Side-chain chemistry of a minibinder against an ANTAR domain-containing protein

The site on this ANTAR domain-containing protein from Mycobacteriaceae poses a mixed chemical problem. Its helices present leucines and valines, bordered by serines, acidic side chains and an arginine. A binder has to cover the nonpolar surface while offering partners to any polar groups it cuts off from water.

Target sequence: MVRGASGVCCVLLDRDLRIRAASKDYERVTLRGHGELPGQYLFDAFPDNPKDPHADGTAKLASSLETAMRSGNPHTMRMQRYDIPDPAAPDEFLPKVWSPTNSPLLDHGELVGVVHIVKEVSQSRQLLDEVARDVDHGVPWDPADLLHTLEAVSAVESGRHRQRQQELATENRQLMRAIATRDMIGQAKGMLMERFNIDADRAFGLLTRLSQETNTRVEEIARNLVQTPRPPRSD

Starting minibinder, 81 residues: MSKKEKAVKRQLKRLIKAGGFEEISKEFGVDVDRLIELAQESAQVLLILQLFHIKNQHKISYSEALELRDKINEDDDDDDD

Co-folded model of the target and the binder:
């Protein structure tokens, strides 16, 4: 059996849906290591996301694979939401949308397996183009299929936006905290240097000693010193 | 709210006023409130539903509606800044 060419995301399945080969691009887009997939049952390697109560990727893919094998003809699926496990976080799944085609593989007229070809649908224009393909050239839409497609589009967009916003917010919060801490300590040191006529090292030493004696972080000591109001001059 | 979020809400209100969600709901047999909810969550869903509305209004294909919208957006950079 020949592996797919470079730039083609495909996996070869036998009749029992065991993975016999996977292209490099398939390994890359499914976040799997080289040589990791062969030998595995397809749906053990790629189970439904247990945190999505509407996950039906395995059921729909199994149905399409069965149709292709039974008919002897290629079967093209509509856009398919099928989340994959996150290798960096074992309890998490990454939302993914795919455009699959399942083609039976025959040897001397006998079914020996199926080639599962996919395209990851991840960019806004790809989503619109795949909808166009499904609408303009497809079988009439079942209401459930329309909602499933729209939900998949929403999930991919929301997941990417949420993750990016969380990462930026975390980075910004960490940076702002570090800046504020340096500013407060610097200001407190300056105030102590002026009030007690001591150098910066001794001023920092005082902050550290106060921190130890009061069991309070240095930045909190500094903040309290900087934020202590002066009495009004008049009155 | 960002300029982009304001533009999306304006587009959402236009589609509501045009009866686009009810039209699509009737055409496909899906719940109107669910369609509106998804369009609020995703600008891409809103765009898809707008294109369904445009294709129905002009009796053209979805691909033709997409091309028409692209030309309208190219005609004007935007008044969003």
């Amino acid at each position: 059996m020949v592996r797919g060419a470079s730039g083609v995301c495909c996996v070869l399945l036998d009749r029992d849906l065991r993975i016999r080969a996977a292209s490099k691009d398939y390994e890359r887009v499914t976040l799997r290591g080289h040589g990791e997939l062969p030998g595995q049952y397809l749906f053990d390697a790629f189970p439904d996301n247990p945190k999505d109560p509407h996950a039906d990727g395995t059921a729909k893919l199994a149905s399409s694979l069965e149709t292709a094998m039974r008919s002897g003809n290629p079967h093209t699926m509509r856009m398919q939401r099928y989340d994959i496990p996150d290798p960096a976080a074992p309890d998490e799944f990454l939302p993914k949308v795919w455009s699959p085609t399942n083609s039976p593989l025959l040897d001397h007229g006998e079914l020996v397996g199926v080639v599962h070809i996919v395209k990851e649908v991840s960019q806004s224009r790809q989503l619109l183009d795949e909808v166009a393909r499904d609408v303009d050239h497809g079988v009439p839409w079942d209401p459930a299929d329309l909602l499933h497609t729209l939900e998949a589009v929403s999930a991919v967009e929301s997941g990417r936006h949420r993750q990016r916003q969380q990462e930026l917010a975390t980075e910004n919060r960490q940076l702002m905290r570090a800046i504020a801490t340096r500013d407060m300590i610097g200001q407190a040191k300056g105030m102590l240097m002026e009030r007690f006529n001591i150098d910066a090292d001794r001023a920092f030493g005082l902050l550290t000693r106060l921190s130890q004696e009061t069991n309070t972080r240095v930045e909190e000591i500094a903040r309290n010193l900087v934020q202590t109001p002066r009495p009004p001059r008049s009155d | 709210m960002s300029k982009k979020e304001k533009a999306v809400k304006r587009q959402l209100k236009r589609l509501i006023k045009a009866g686009g969600f009810e039209e699509i709901s009737k055409e496909f047999g899906v719940d109107v409130d669910r369609l509106i909810e998804l369009a609020q969550e995703s600008a891409q869903v809103l765009l898809i539903l707008q294109l369904f509305h445009i294709k129905n209004q002009h009796k053209i294909s979805y691909s033709e509606a997409l091309e028409l919208r692209d030309k309208i957006n190219e005609d004007d950079d935007d008044d969003d800044d």

The structures and binding effects described here are a prediction model's presumably reasonable guesses, and none has been measured.

At the start, binder helix 4 lays V45, L47, I48 and F52 across the target's nonpolar surface, while binder F28 and V30 sit around target L146. Binder R34 and D70 form salt bridges with target E151 and R125, respectively. Throughout, residues numbered above 81 belong to the target and the rest to the binder. Each trial edits the incumbent, the best design so far, and is compared with it.

Trial 1, V30I/Y62F, improves predicted binding. In helix 5, F62 keeps the tyrosine's packing against target V131, A132 and V135 and its backbone hydrogen bond to D136, so the hydroxyl looks dispensable. Loop residue I30 still meets target L146 and L147 but leaves P143. Binder L51 gains target L128, while I48 loses L128 and V131 and Q44 loses its hydrogen bond to S124. These shifts do not show which edit helps. Both are carried forward.

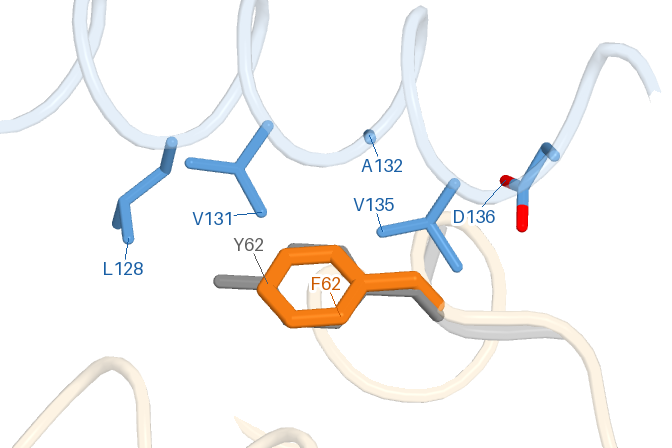
Y62F beside target V131, A132, V135 and D136, with the old side chain gray, the new one orange and target residues blue. The close-ups each come from a single predicted structure, whose polar contacts are dashed; the text goes by what most predictions agree on, which may be fewer bonds.

Trial 2 makes S42G/D70E, and predicted binding is far weaker. In the incumbent, S42 sits in the loop before helix 4, touching target S154 and hydrogen bonding to E157, while D70 in helix 5 pairs with target R125. Glycine removes the hydroxyl and loosens the backbone, and glutamate moves the charge outward. Either could matter, but the variant cannot be placed reliably on the target. The incumbent stays.

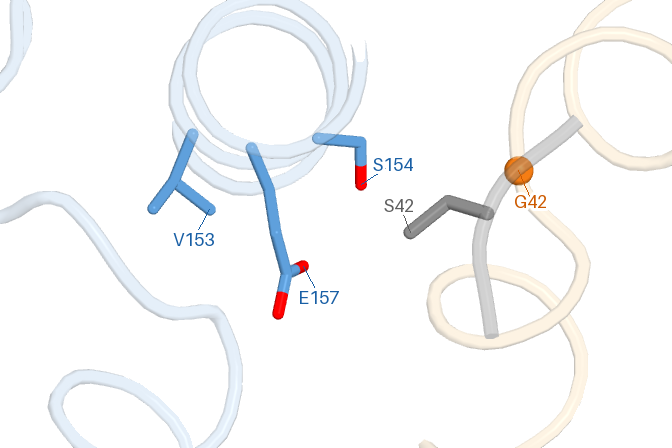
S42G near target V153, S154 and E157.

In trial 3, L51W/K55W greatly reduces predicted binding. Both positions are in helix 4, where L51 rests against target L128 and K55 only grazes V135. No dependable complex emerges, perhaps because two bulky indole rings crowd the helix away from the target. Neither edit is kept.

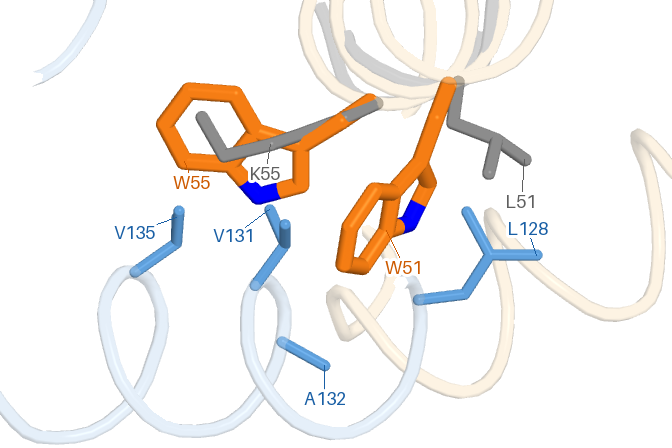
L51W/K55W laid onto the incumbent's pose, with target L128, V131, A132 and V135.

Trial 4, L38F/I48F, gives much weaker predicted binding and is discarded. In helix 3, F38 adds target L147 and L150 to the leucine's contact with E151. In helix 4, position 48 moves from target L127 and L150 to L128 and V131. Meanwhile binder R34 and S42 lose packing, and A43 loses its backbone hydrogen bond to target E157. The larger rings may find new neighbours at the expense of the fit along the polar rim.

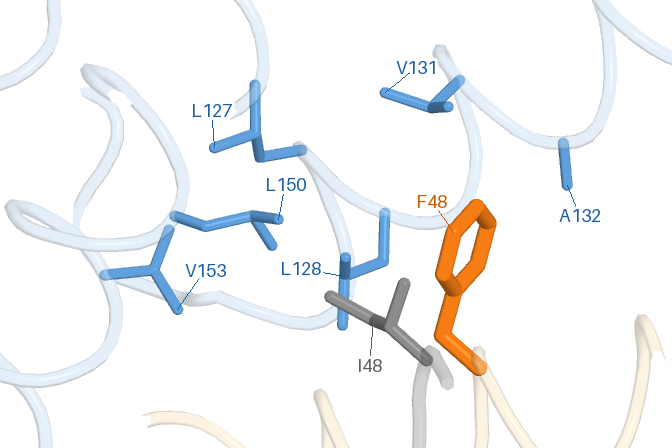
I48F among target L127, L128, V131 and L150.

With L38H/L49D in trial 5, predicted binding is sharply reduced. The incumbent's L38 lies against target E151, and L49 in helix 4 just reaches L150. The variant has no trustworthy bound arrangement. A carboxylate beside a nonpolar patch is costly to strip of water, and losing both leucines might also unsettle the binder's fold. The leucines stay.

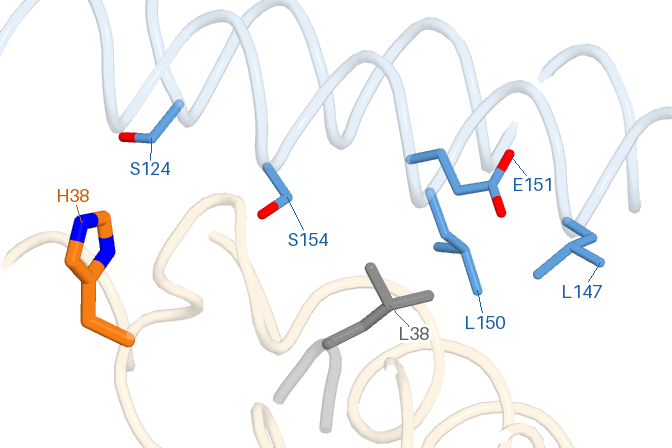
L38H overlaid on the incumbent's pose, near target L147, L150, E151 and S154.

Trial 6 introduces F28V/V45Q, and predicted binding is much weaker. Before the edits, F28 in helix 2 lies by target L146, and V45 nestles among target L150, V153 and S154. Afterwards the binder's placement is uncertain. Valine may be too short to replace the ring, while glutamine puts a longer, polar group into a snug and mostly nonpolar spot. The incumbent stands.

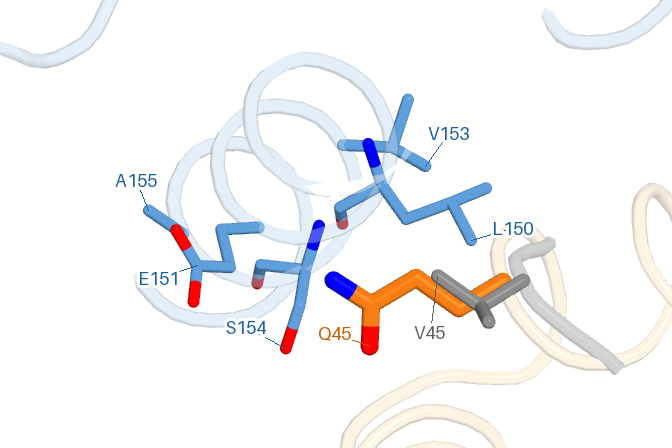
V45Q superimposed on the incumbent's pose, with target L150, V153 and S154.

In trial 7, A43P/Q44T makes predicted binding stronger. At the start of helix 4, Q44 touches target S124 and L127 and bonds to E157 through its backbone. T44 keeps all this, adds side-chain hydrogen bonds to S124 and E157, and reaches V153. With both a hydroxyl and a methyl, threonine seems well suited to this boundary between polar and nonpolar surface. P43 has no amide hydrogen and gives up alanine's backbone bond to E157, but may stiffen the helix's first turn. Binder I48 regains target L128 and V131 as L51 leaves L128. The gain belongs to the pair, and both edits enter the incumbent.

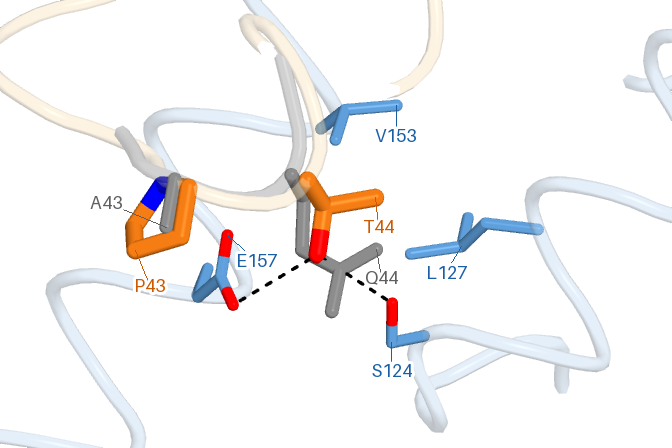
A43P/Q44T beside target S124, L127, V153 and E157.

Trial 8, I30V/S63K, leaves predicted binding essentially unchanged. V30 touches target P143 in place of L146 and L147. In helix 5, K63 keeps the backbone hydrogen bond to target D136 but loses the one made by serine's hydroxyl, and no salt bridge replaces it. The edits could each be neutral or could cancel. Neither is adopted.

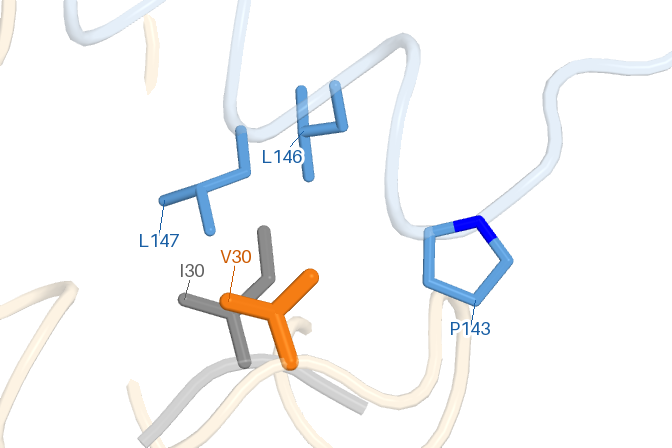
I30V near target P143, L146 and L147.

Trial 9 pairs L38N/L66Y, and predicted binding is greatly reduced. L38 normally leans on target E151, and L66 in helix 5 on target R125 and L128. Asparagine offers less nonpolar surface, and tyrosine may be too large for its space, though without a reliable complex neither idea can be checked. The incumbent is retained.

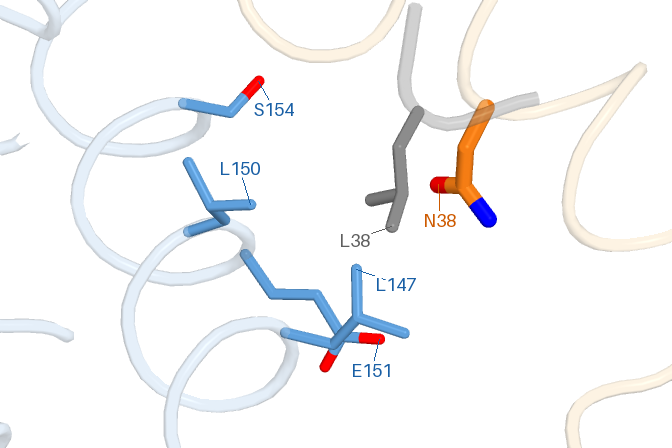
L38N with target L147, L150, E151 and S154.

R34K/T44P, in trial 10, makes predicted binding far weaker and is dropped. The incumbent's R34 in helix 3 both packs against target E151 and pairs with its charge. Lysine keeps the positive charge but lacks arginine's broad hydrogen-bonding head. Proline removes both the hydroxyl and the backbone amide hydrogen with which T44 engages target S124 and E157. That is a plausible cause, but the edits come together and the variant's position is unresolved.

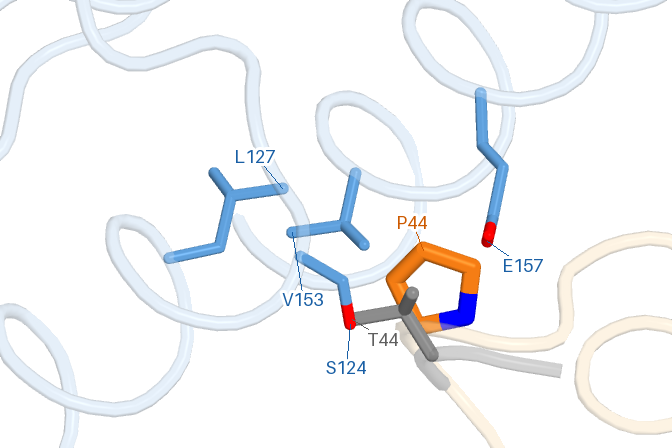
T44P laid onto the incumbent's pose, beside target S124, L127, V153 and E157.

Trial 11 makes the single edit T44S, and predicted binding is reduced. Serine preserves the hydrogen bonds to target S124 and E157 but loses the packing against S124, L127 and V153, and binder I48 slips off target L128. The two side chains differ by only a methyl group, which suggests that position 44 benefits from nonpolar bulk as well as a hydroxyl. Threonine stays.

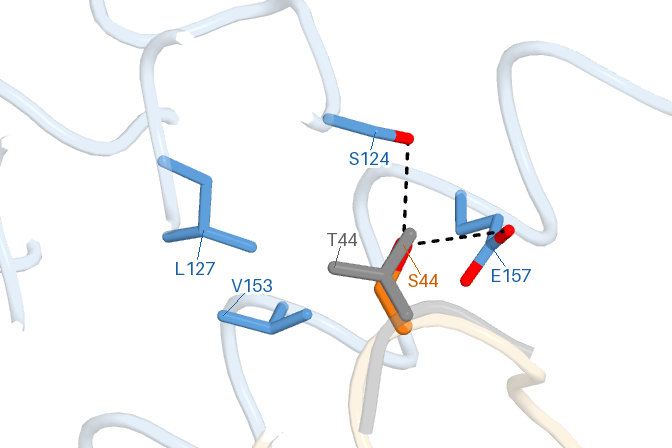
T44S among target S124, L127, V153 and E157.

In trial 12, T44P/I48P leaves predicted binding much weaker. P44 merely touches target E157, with threonine's hydrogen bonds gone. Of I48's partners, target L128, V131, L150 and V153, P48 retains only L150. Binder helix 3 also loses packing against target E151 and a hydrogen bond to S154. Proline inside helix 4 probably distorts the backbone, which could spread the damage. Both edits are rejected.

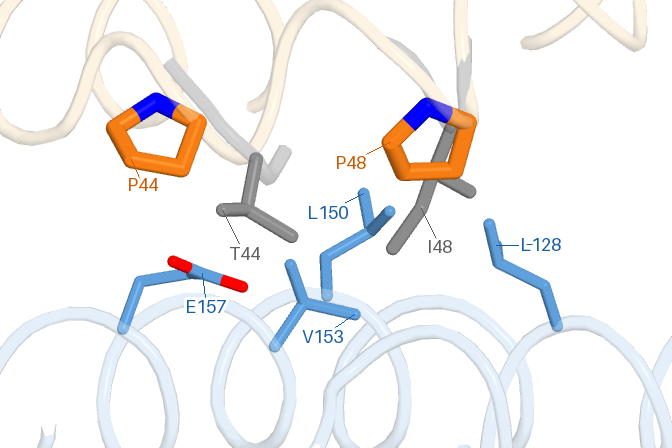
T44P/I48P with the old binder laid onto the new pose, near target L128, L150, V153 and E157.

Trial 13, L38N/F52Q, severely reduces predicted binding. Polar amides replace the leucine against target E151 and the helix 4 ring that spans target V135 and L146, and no credible binding mode results. Lost hydrophobic packing is a likely reason. Each replacement of L38 so far fares badly, but always alongside another edit, so its own share is unknown. The incumbent holds.

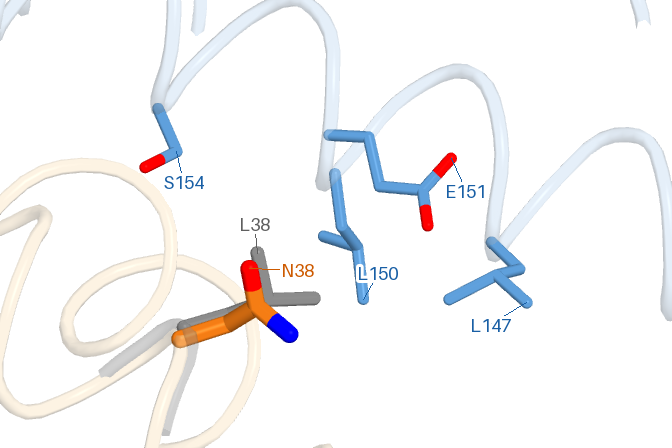
L38N overlaid on the incumbent's pose, with target L147, L150, E151 and S154.

Trial 14 applies I30V alone, and predicted binding is improved. The smaller loop residue keeps target L147 and releases L146, while binder F28 gains target W141 and L49 gains L150. Valine may give these neighbours room to settle. Since the same edit brings no gain to the same incumbent in trial 8, S63K probably carries a cost. The result also points to Y62F as the useful edit in trial 1, although the background differs. V30, the starting residue, returns to the incumbent.

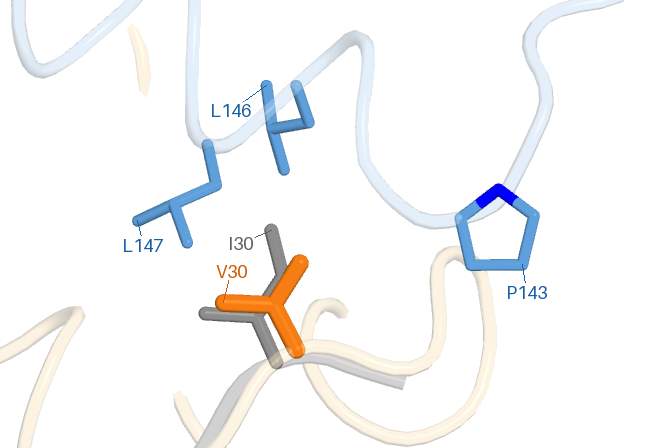
I30V beside target P143, L146 and L147.

With F52I in trial 15, predicted binding is weaker. Phenylalanine bridges target V135 and L146, whereas isoleucine makes no lasting contact with the target. The shorter, branched side chain apparently cannot reach across from helix 4, and F52 is kept.

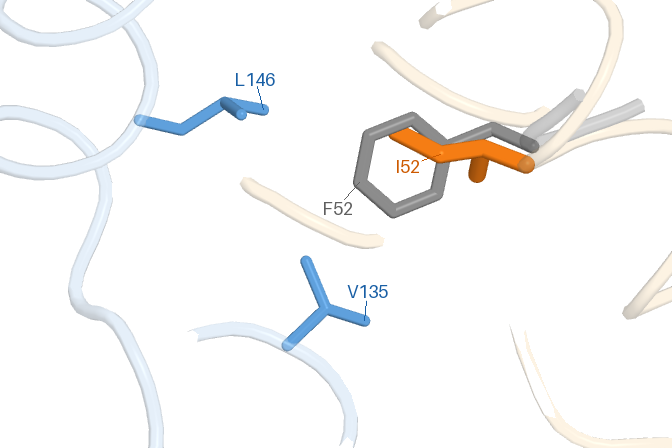
F52I with target V135 and L146.

Trial 16, F52L/F62Y, reduces predicted binding. L52 holds target V135 but misses L146, and Y62 makes the same contacts as F62. Binder V30 gains target P143, and L38 takes over from L49 against target L150. Shorter reach at position 52 would agree with trial 15, though the restored hydroxyl at 62 may contribute. Neither edit is carried forward.

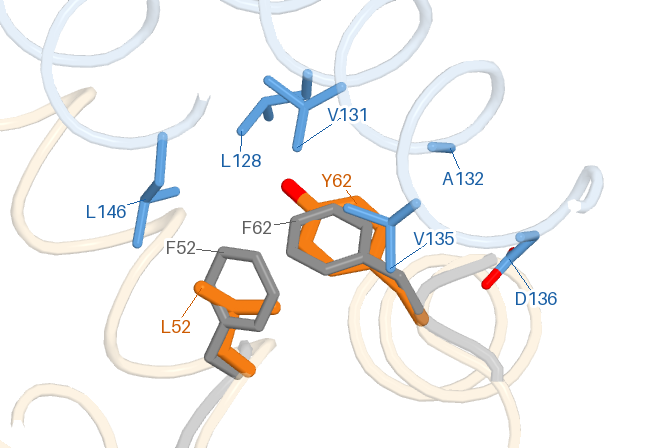
F52L/F62Y near target V131, A132, V135, D136 and L146.

In trial 17, F28Y leaves predicted binding about the same. Either ring lies against target W141 and L146, and the added hydroxyl finds no evident partner on the target. Binder V30 shifts from target L147 to P143. The incumbent keeps F28.

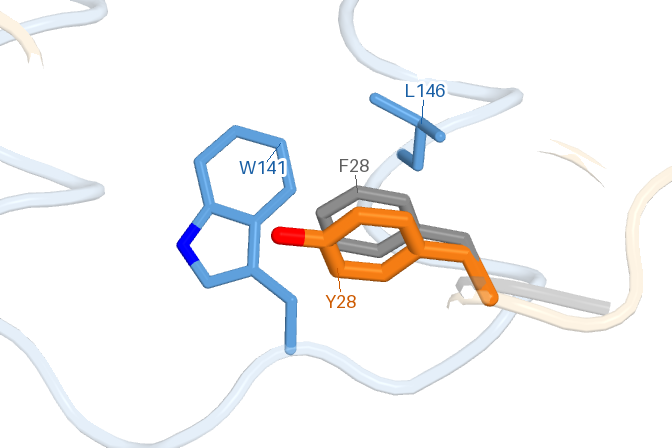
F28Y beside target W141 and L146.

The best design overall comes from trial 14. It differs from the start by A43P/Q44T/Y62F, and its predicted binding is far stronger, with a confidently modelled interface.

Final sequence: MSKKEKAVKRQLKRLIKAGGFEEISKEFGVDVDRLIELAQESPTVLLILQLFHIKNQHKISFSEALELRDKINEDDDDDDD

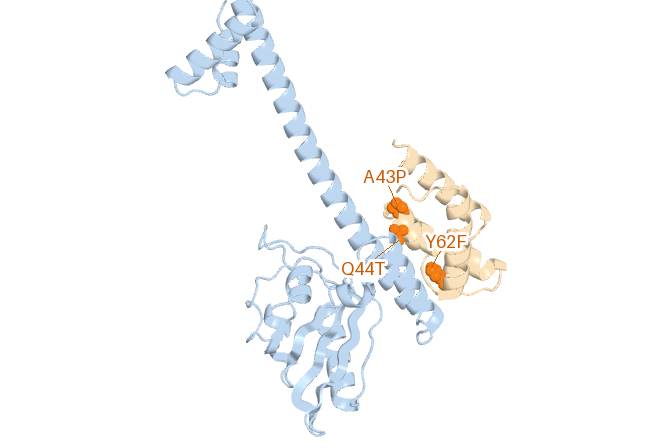
The final complex, with the target pale blue, the binder pale orange and the side chains of A43P/Q44T/Y62F as orange spheres.

Against this target, the predictions favor an aliphatic face on binder helix 4, with V45, L47, I48 and L49 covering target L128, V131, L150 and V153. Aromatic rings complete the cover: phenylalanine at 52 to span target V135 and L146, probably phenylalanine at 62, and phenylalanine or tyrosine at 28 beside target W141. Valine is preferred to isoleucine at 30. At the polar rim they favor threonine at 44, following proline at 43, to hydrogen bond with target S124 and E157 while packing against L127 and V153. The favored design also keeps binder serines 42 and 63 facing target E157 and D136, leucines at 38 and 66, and the R34 and D70 salt bridges.

The predictions argue most directly against shrinking T44 or F52. Paired edits also caution against proline at 44 or 48, glycine at 42, lysine at 63, polar or charged groups on the hydrophobic face, and bulky rings where leucine or isoleucine already fits.